The starting design is a 66-residue minibinder that lays two helices against a helical face of a coiled coil domain-containing protein from Methylomonas lenta.

Target sequence: MCASVPTPFKIAAMLDLSEYTDAHQSLKPNNSKEHIMKTKNEYIEILATELKELSAEIDVLTEKADKASDLVKQSCVENIEGLRSKQAAAIEKMQELEESRGEAWEELKHTADSIWDELRTGLSAVAAKFK

Starting design: SERRRLRLRLDLAAEMVLRDAEYGPRTRPFRITARYARRVVERAAGVLPREAREVRDLVDALEASN

Backbone model:
Amino acid sequence: MCASVPTPFKIAAMLDLSEYTDAHQSLKPNNSKEHIMKTKNEYIEILATELKELSAEIDVLTEKADKASDLVKQSCVENIEGLRSKQAAAIEKMQELEESRGEAWEELKHTADSIWDELRTGLSAVAAKFK
Amino acid sequence: SERRRLRLRLDLAAEMVLRDAEYGPRTRPFRITARYARRVVERAAGVLPREAREVRDLVDALEASN
Repeated sequence: MCASVPTPFKIAAMLDLSEYTDAHQSLKPNNSKEHIMKTKNEYIEILATELKELSAEIDVLTEKADKASDLVKQSCVENIEGLRSKQAAAIEKMQELEESRGEAWEELKHTADSIWDELRTGLSAVAAKFK
Repeated sequence: SERRRLRLRLDLAAEMVLRDAEYGPRTRPFRITARYARRVVERAAGVLPREAREVRDLVDALEASN
């Protein structure tokens, strides 16, 4: 995969679209179900984009660990395996979000936020082993 | 659009199954991402049929490689 690391502009542009959808869609008759679905879809899109970015960063750290001394490599292996397991949990949660309806999605959003926070924190912890 | 969203999902699924296959097709992470990929393929088949088939064939090949 040579798509390179995603840039902050991609994330900001997706957030801007989310705000436009929320603000300007009220020109139609108020339909809270349609509004919820658009907001949910935009949220899931942000999560999917970030998961792709985190996946690329985990690849970079895996490569750095392969090049490191045996001591550093051993200290990273379990942490990197943990990150990959958390990515699988993120995939499961994202599928649950995509399949959710109305009231359930807000609870799933909270859990999804937690999983992505754990990914970011774990990634930062592994990255710190290389400075 | 739904087409763009499904394209992102197919790309993500393909990327994740390829990575998780490096650790073995019988591992829990691979099984989860392969299942996800097949569900995305199912949803995308009517909208992105060629891309959906490519991901399906990828998952089939990875599952067959022990």

At the center, binder Leu12, Met16 and Tyr36 gather around target Ile91. Binder Arg9, Arg28, Arg39 and Arg43 pair with target glutamates, and binder Arg19 with target Asp59. All structures and effects here are computed, with no assay behind them. Each mutant is compared with the baseline, the best design so far, and every mutation is in the binder.

## Mutant 1

The mutation is aspartate 11 to glutamate, where Asp11 only grazes target Lys52. If tested, this mutant should come out ahead of the baseline. Glu11 packs against Lys52, probably because the extra methylene carries its acidic group closer to the lysine. It becomes the baseline.

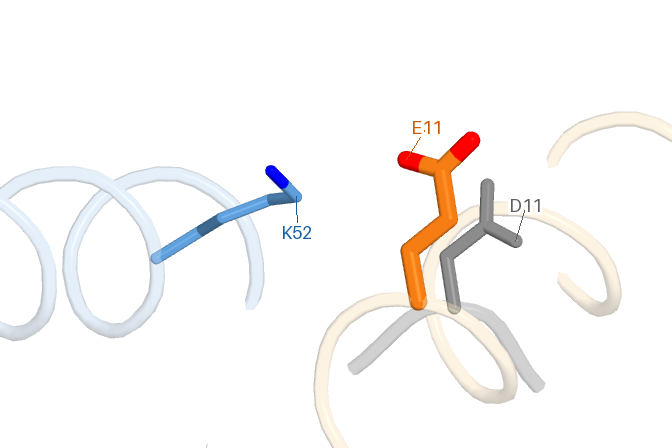
Aspartate 11 to glutamate beside Lys52, with the old side chain gray, the new one orange and target residues blue. Each close-up shows one of several predicted models, with close polar atoms joined by dashes; the text follows the consensus of the predictions, so the two can differ.

## Mutant 2

The mutations are leucine 8 to phenylalanine, tyrosine 23 to histidine and arginine 43 to glutamine. Leu8 rests on target Ala48, Thr49 and Lys52, Tyr23 on Arg84, and Arg43 pairs with Glu98. The mutant is predicted to underperform the baseline. Phe8 keeps the same partners, but His23 and Gln43 make little contact. Binder Leu12 also loses target Ile91, and binder Arg19 its hydrogen bond to the Ser55 backbone. Any of these losses could contribute.

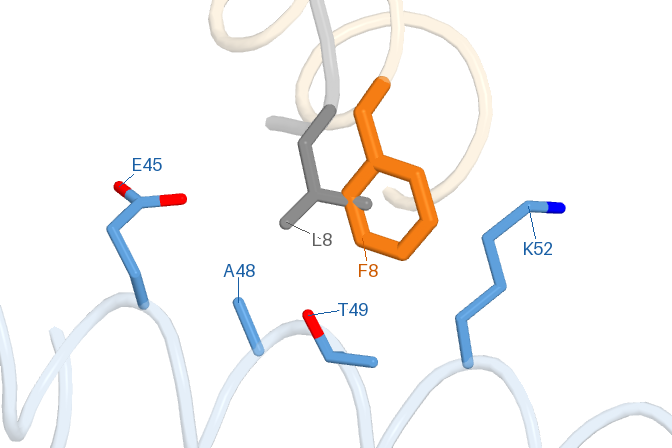
Leucine 8 to phenylalanine near target Glu45, Ala48, Thr49 and Lys52.

## Mutant 3

Arginine 5, which lies against target Glu45, changes to tyrosine. The model estimates that this greatly diminishes binding. No reliable complex emerges, possibly because a neutral ring suits the acidic surroundings less well than a flexible cation.

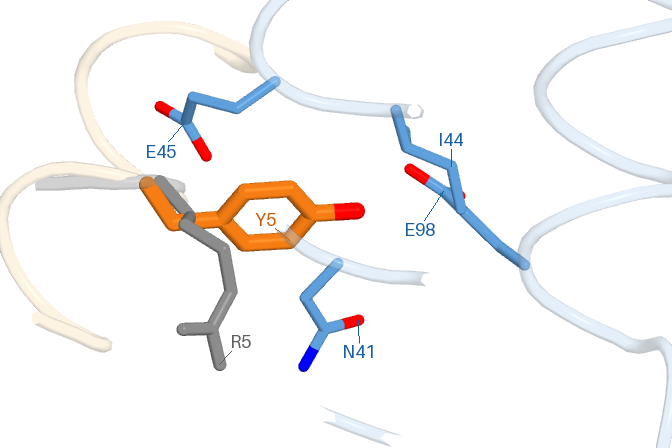
Arginine 5 to tyrosine, overlaid near target Asn41, Glu45 and Glu98.

## Mutant 4

This mutant combines arginine 9 to asparagine, arginine 19 to tyrosine and arginine 43 to asparagine. Arg9 and Arg43 pair with target Glu98, while Arg19 pairs with Asp59 and hydrogen-bonds to Ser55 and Gln87. Together, the mutations are a large predicted setback. The binder's placement becomes uncertain, plausibly because three salt bridges are removed at once.

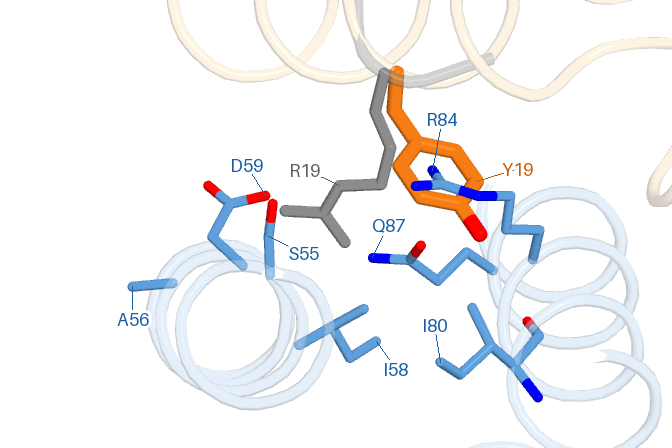
Arginine 19 to tyrosine, overlaid near target Ser55, Asp59, Arg84 and Gln87.

## Mutant 5

The mutation is arginine 5 to isoleucine, again at the contact with target Glu45. If tested, it should fall far behind the baseline. The model cannot dock it convincingly. Since both aromatic and aliphatic replacements fare badly, arginine's charge or reach probably matters here.

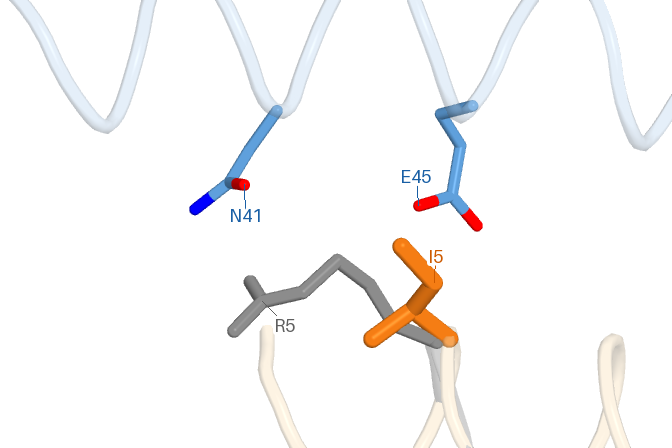
Arginine 5 to isoleucine, overlaid near target Asn41 and Glu45.

## Mutant 6

The mutations are glutamate 15 to leucine, tyrosine 23 to glutamine and tyrosine 36 to phenylalanine. Glu15 pairs with target Lys52, Tyr23 rests on Arg84, and Tyr36 covers Ile91, Met94 and Gln95. The mutant is predicted to underperform the baseline badly, and its binding mode is unresolved. Losing the Lys52 salt bridge may contribute, but the three effects cannot be separated.

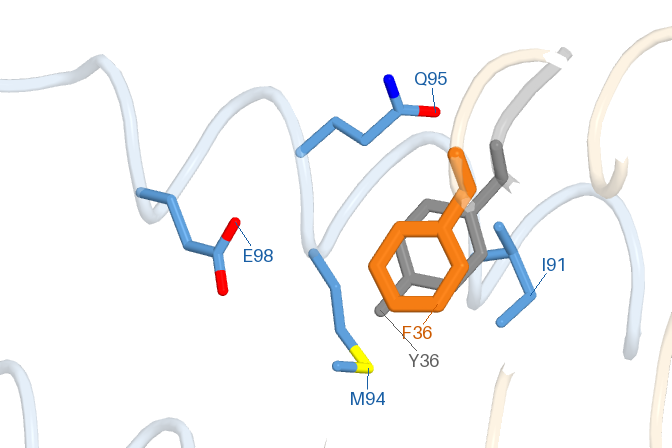
Tyrosine 36 to phenylalanine near target Ile91, Met94 and Gln95.

## Mutant 7

Here leucine 8 changes to isoleucine, glutamate 15 to lysine and tyrosine 23 to valine. Leu8 and Glu15 both touch target Lys52, and Tyr23 touches Arg84. The model estimates sharply diminished binding and finds no dependable arrangement. Lys15 may repel Lys52, and the two beta-branched residues may suit the helix poorly.

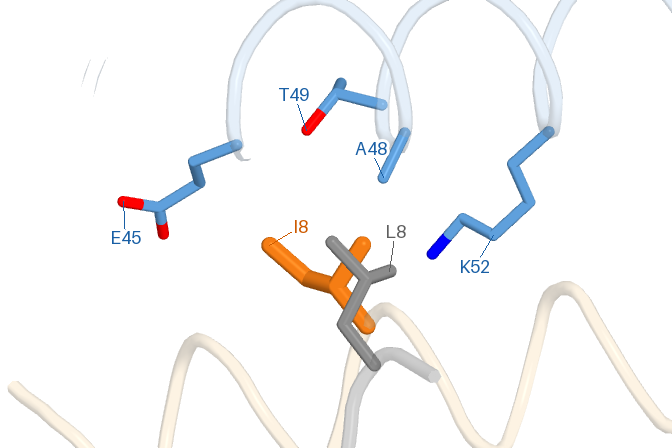
Leucine 8 to isoleucine near target Ala48, Thr49 and Lys52.

## Mutant 8

Glutamate 11, packed against target Lys52, changes to arginine. Introduced into this binder, the mutation is a predicted setback. Arg11 still lies against Lys52, but binder Leu8 loses its contact there. Placing a positive charge beside the lysine is the likely cost.

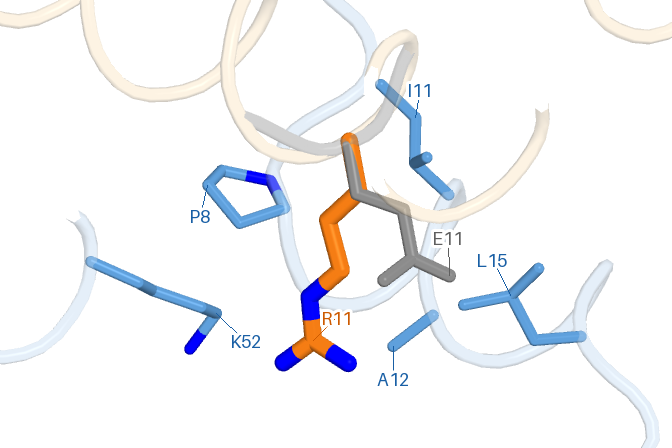
Glutamate 11 to arginine, overlaid near target Ile11, Leu15 and Lys52.

## Mutant 9

The mutations are leucine 12 to threonine, isoleucine 32 to leucine and arginine 39 to lysine. Leu12 sits among target Leu51, Lys52 and Ile91, Ile32 touches Ala88 and Glu92, and Arg39 pairs with Glu99. If tested, the mutant should trail the baseline by a wide margin. No trustworthy complex forms. A small polar residue in the hydrophobic center is a plausible cause, although Thr12 is not examined alone.

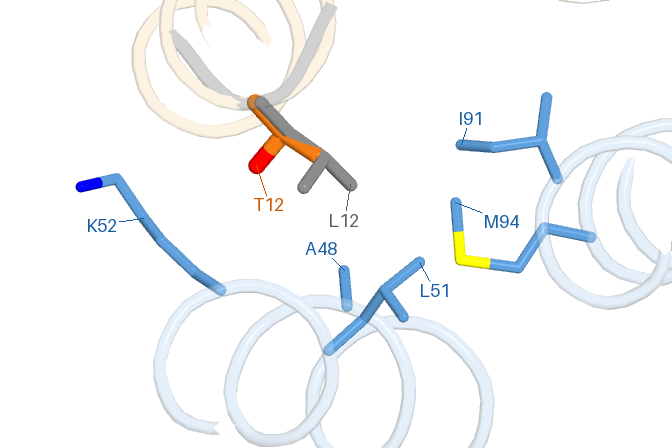
Leucine 12 to threonine, overlaid near target Leu51, Ile91 and Met94.

## Mutant 10

The mutation is leucine 8 to tyrosine, where Leu8 lies over target Ala48, Thr49 and Lys52. The mutant is predicted to perform far below the baseline, with no settled position on the target. Phenylalanine stays docked in mutant 2, so ring size alone seems an incomplete explanation, and the added hydroxyl may fit poorly.

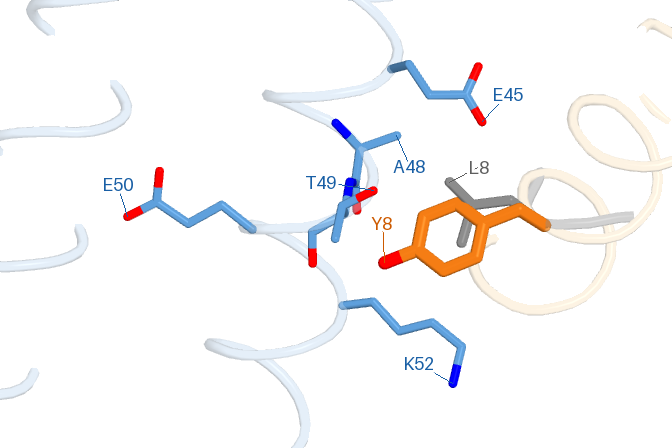
Leucine 8 to tyrosine, overlaid near target Ala48, Thr49 and Lys52.

## Mutant 11

This mutant combines leucine 8 to tyrosine, glutamate 11 to alanine and tyrosine 36 to leucine. Leu8 and Glu11 touch target Lys52, and Tyr36 covers Ile91, Met94 and Gln95. The model estimates much weaker binding and cannot place the binder reliably. Tyr8 does this alone, so little can be inferred about the other two mutations.

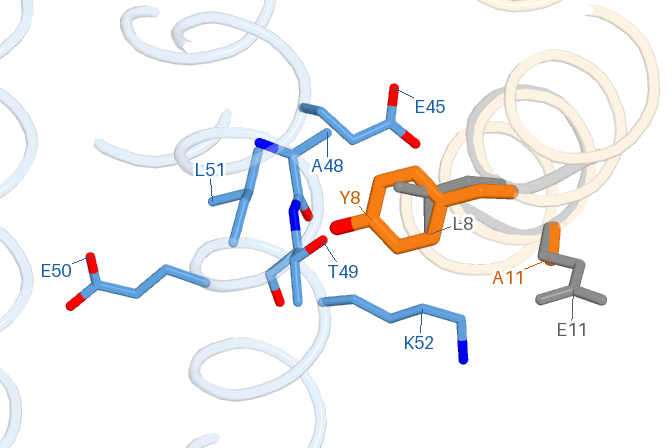
Leucine 8 to tyrosine and glutamate 11 to alanine, overlaid near target Ala48 and Lys52.

## Mutant 12

The mutations are leucine 8 to glutamate, glutamate 15 to arginine and arginine 19 to tryptophan. Leu8 packs on target Ala48, Thr49 and Lys52, while Glu15 pairs with Lys52 and Arg19 with Asp59. The combination is a major predicted setback. Docking is uncertain, perhaps because two salt bridges and a hydrophobic contact are given up together.

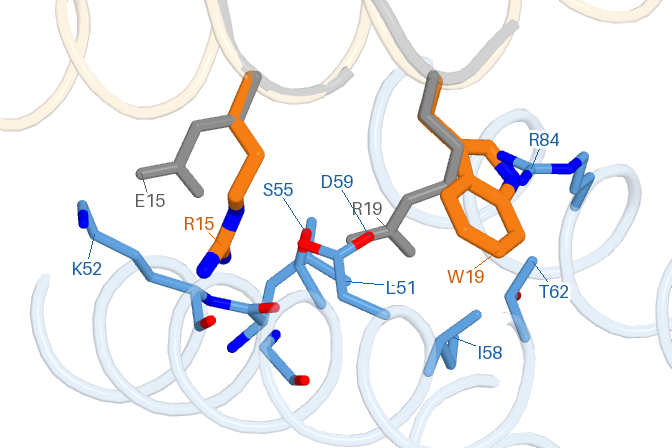
Arginine 19 to tryptophan and glutamate 15 to arginine, overlaid near target Lys52, Ser55 and Asp59.

## Mutant 13

Arginine 19 changes to threonine. Arg19 bonds to target Ser55, Asp59 and Gln87, and lies close to the like-charged Arg84. If tested, the mutant should come out behind the baseline. Thr19 hydrogen-bonds to Asp59 and touches Arg84, but the salt bridge is gone. Binder Met16 gains contact with target Leu51, while binder Glu15 loses its pairing with Lys52 and nears Asp59. The lost charge pairs appear to outweigh any relief from repulsion by Arg84.

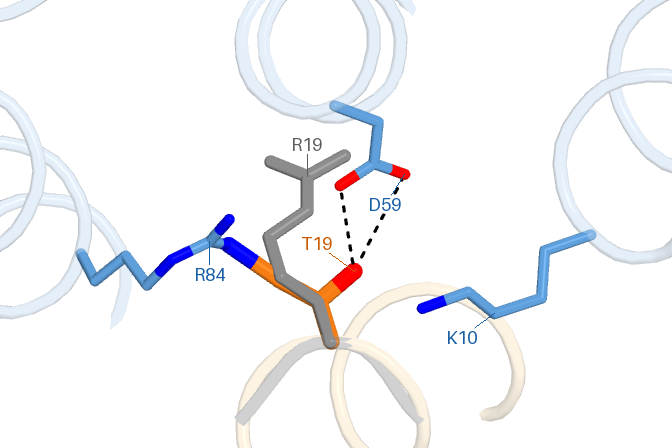
Arginine 19 to threonine, overlaid near target Asp59 and Arg84.

## Mutant 14

The mutations are leucine 8 to arginine, arginine 9 to valine and tyrosine 23 to asparagine. Their original partners include target Lys52, Glu98 and Arg84, respectively. The mutant is predicted to fall well short of the baseline, and no credible complex appears. A cation beside Lys52 and the loss of one beside Glu98 could both be responsible.

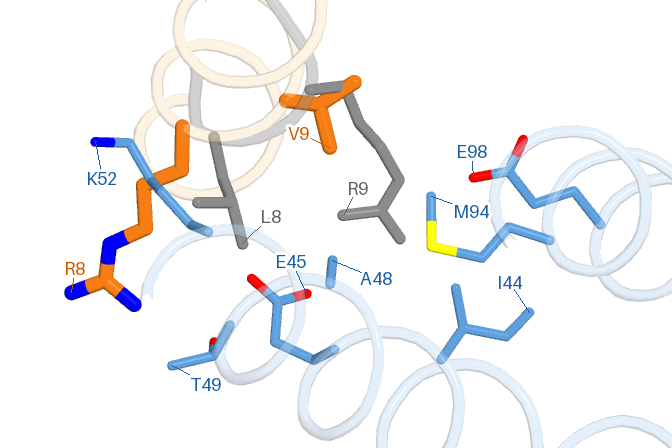
Leucine 8 to arginine and arginine 9 to valine, overlaid near target Glu45, Lys52 and Glu98.

## Mutant 15

This mutant combines arginine 9 to lysine, glutamate 11 to aspartate and proline 29 to aspartate. Arg9 pairs with target Glu98, Glu11 packs on Lys52, and Pro29 only brushes Ala88. The model estimates that binding is greatly boosted. Lys9 keeps the salt bridge and packs on Glu98, while Asp11 largely withdraws from Lys52. Asp29 hydrogen-bonds to target Ser85 and rests on Ala88, which may anchor the second helix. All three mutations enter the baseline.

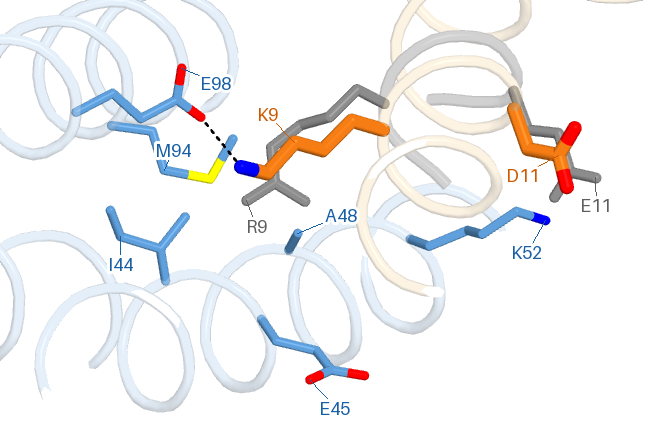
Glutamate 11 to aspartate and arginine 9 to lysine near target Glu45, Lys52 and Glu98.

## Mutant 16

Lysine 9, paired with target Glu98, reverts to arginine. The mutation is predicted to be about neutral. Arg9 pairs with both Glu45 and Glu98, and either cation appears to serve. This mutant differs from the starting design only by Asp29, which points to that residue as the source of the preceding gain. The baseline keeps Lys9.

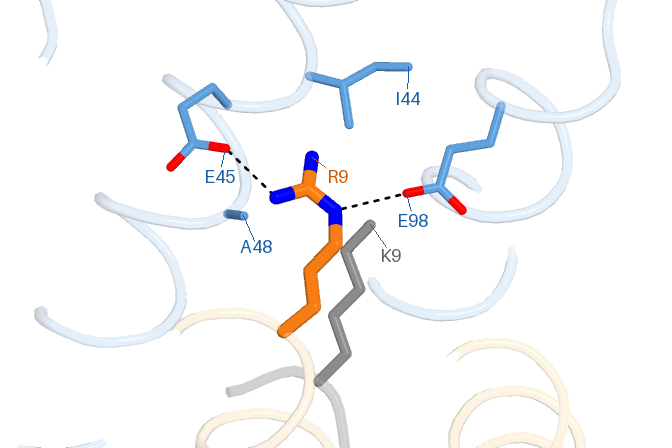
Lysine 9 to arginine near target Glu45 and Glu98.

## Mutant 17

The mutation is isoleucine 32 to lysine, where Ile32 touches target Ala88 and Glu92. If tested, the mutant should come out ahead of the baseline. Lys32 keeps both contacts and adds a salt bridge to Glu92, the likely benefit. The binder also shifts: its Tyr23 reaches target Thr62, its Arg43 packs on Glu98, and its Arg19 loses hydrogen bonds to Ser55 and Gln87. Lys32 is retained.

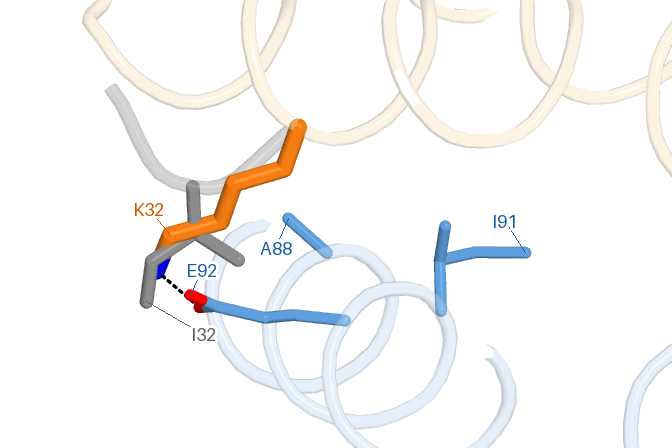
Isoleucine 32 to lysine near target Ala88, Ile91 and Glu92.

## What the predictions favor

Mutant 17 is the best design overall, with a confidently modelled interface and far better predicted binding than the start. Its net mutations are arginine 9 to lysine, proline 29 to aspartate and isoleucine 32 to lysine.

Final design: SERRRLRLKLDLAAEMVLRDAEYGPRTRDFRKTARYARRVVERAAGVLPREAREVRDLVDALEASN

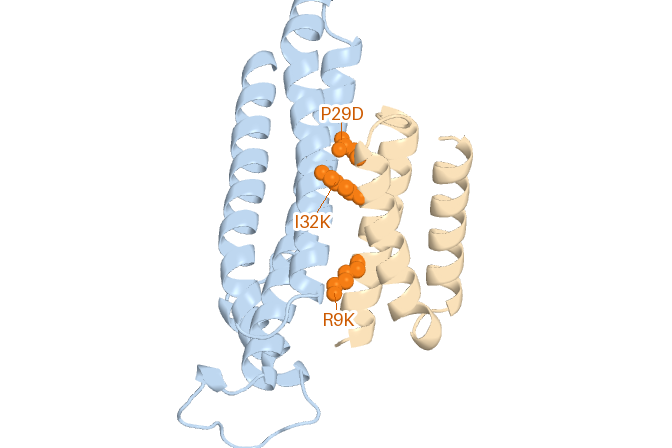
The final complex, with the target pale blue, the binder pale orange and side chains that differ from the start as orange spheres.

The predictions favor a hydrophobic center ringed by complementary charges. Binder Leu12, Met16 and Tyr36 cover target Leu51, Ile91 and Met94, although none is varied alone. Leucine is the best residue examined at binder position 8, over target Ala48, and aspartate is favored over proline at 29, near Ser85 and Ala88.

The target's acidic residues call for long cations on the binder: Arg19 for Asp59, Lys32 for Glu92, Arg39 for Glu99, and Arg43 with either lysine or arginine at position 9 for Glu98. Target Lys52 instead suits acidic residues at binder positions 11 and 15. The predictions argue against positive charge beside Lys52, tyrosine at position 8, tyrosine or isoleucine in place of Arg5, and shortening Arg19 to threonine.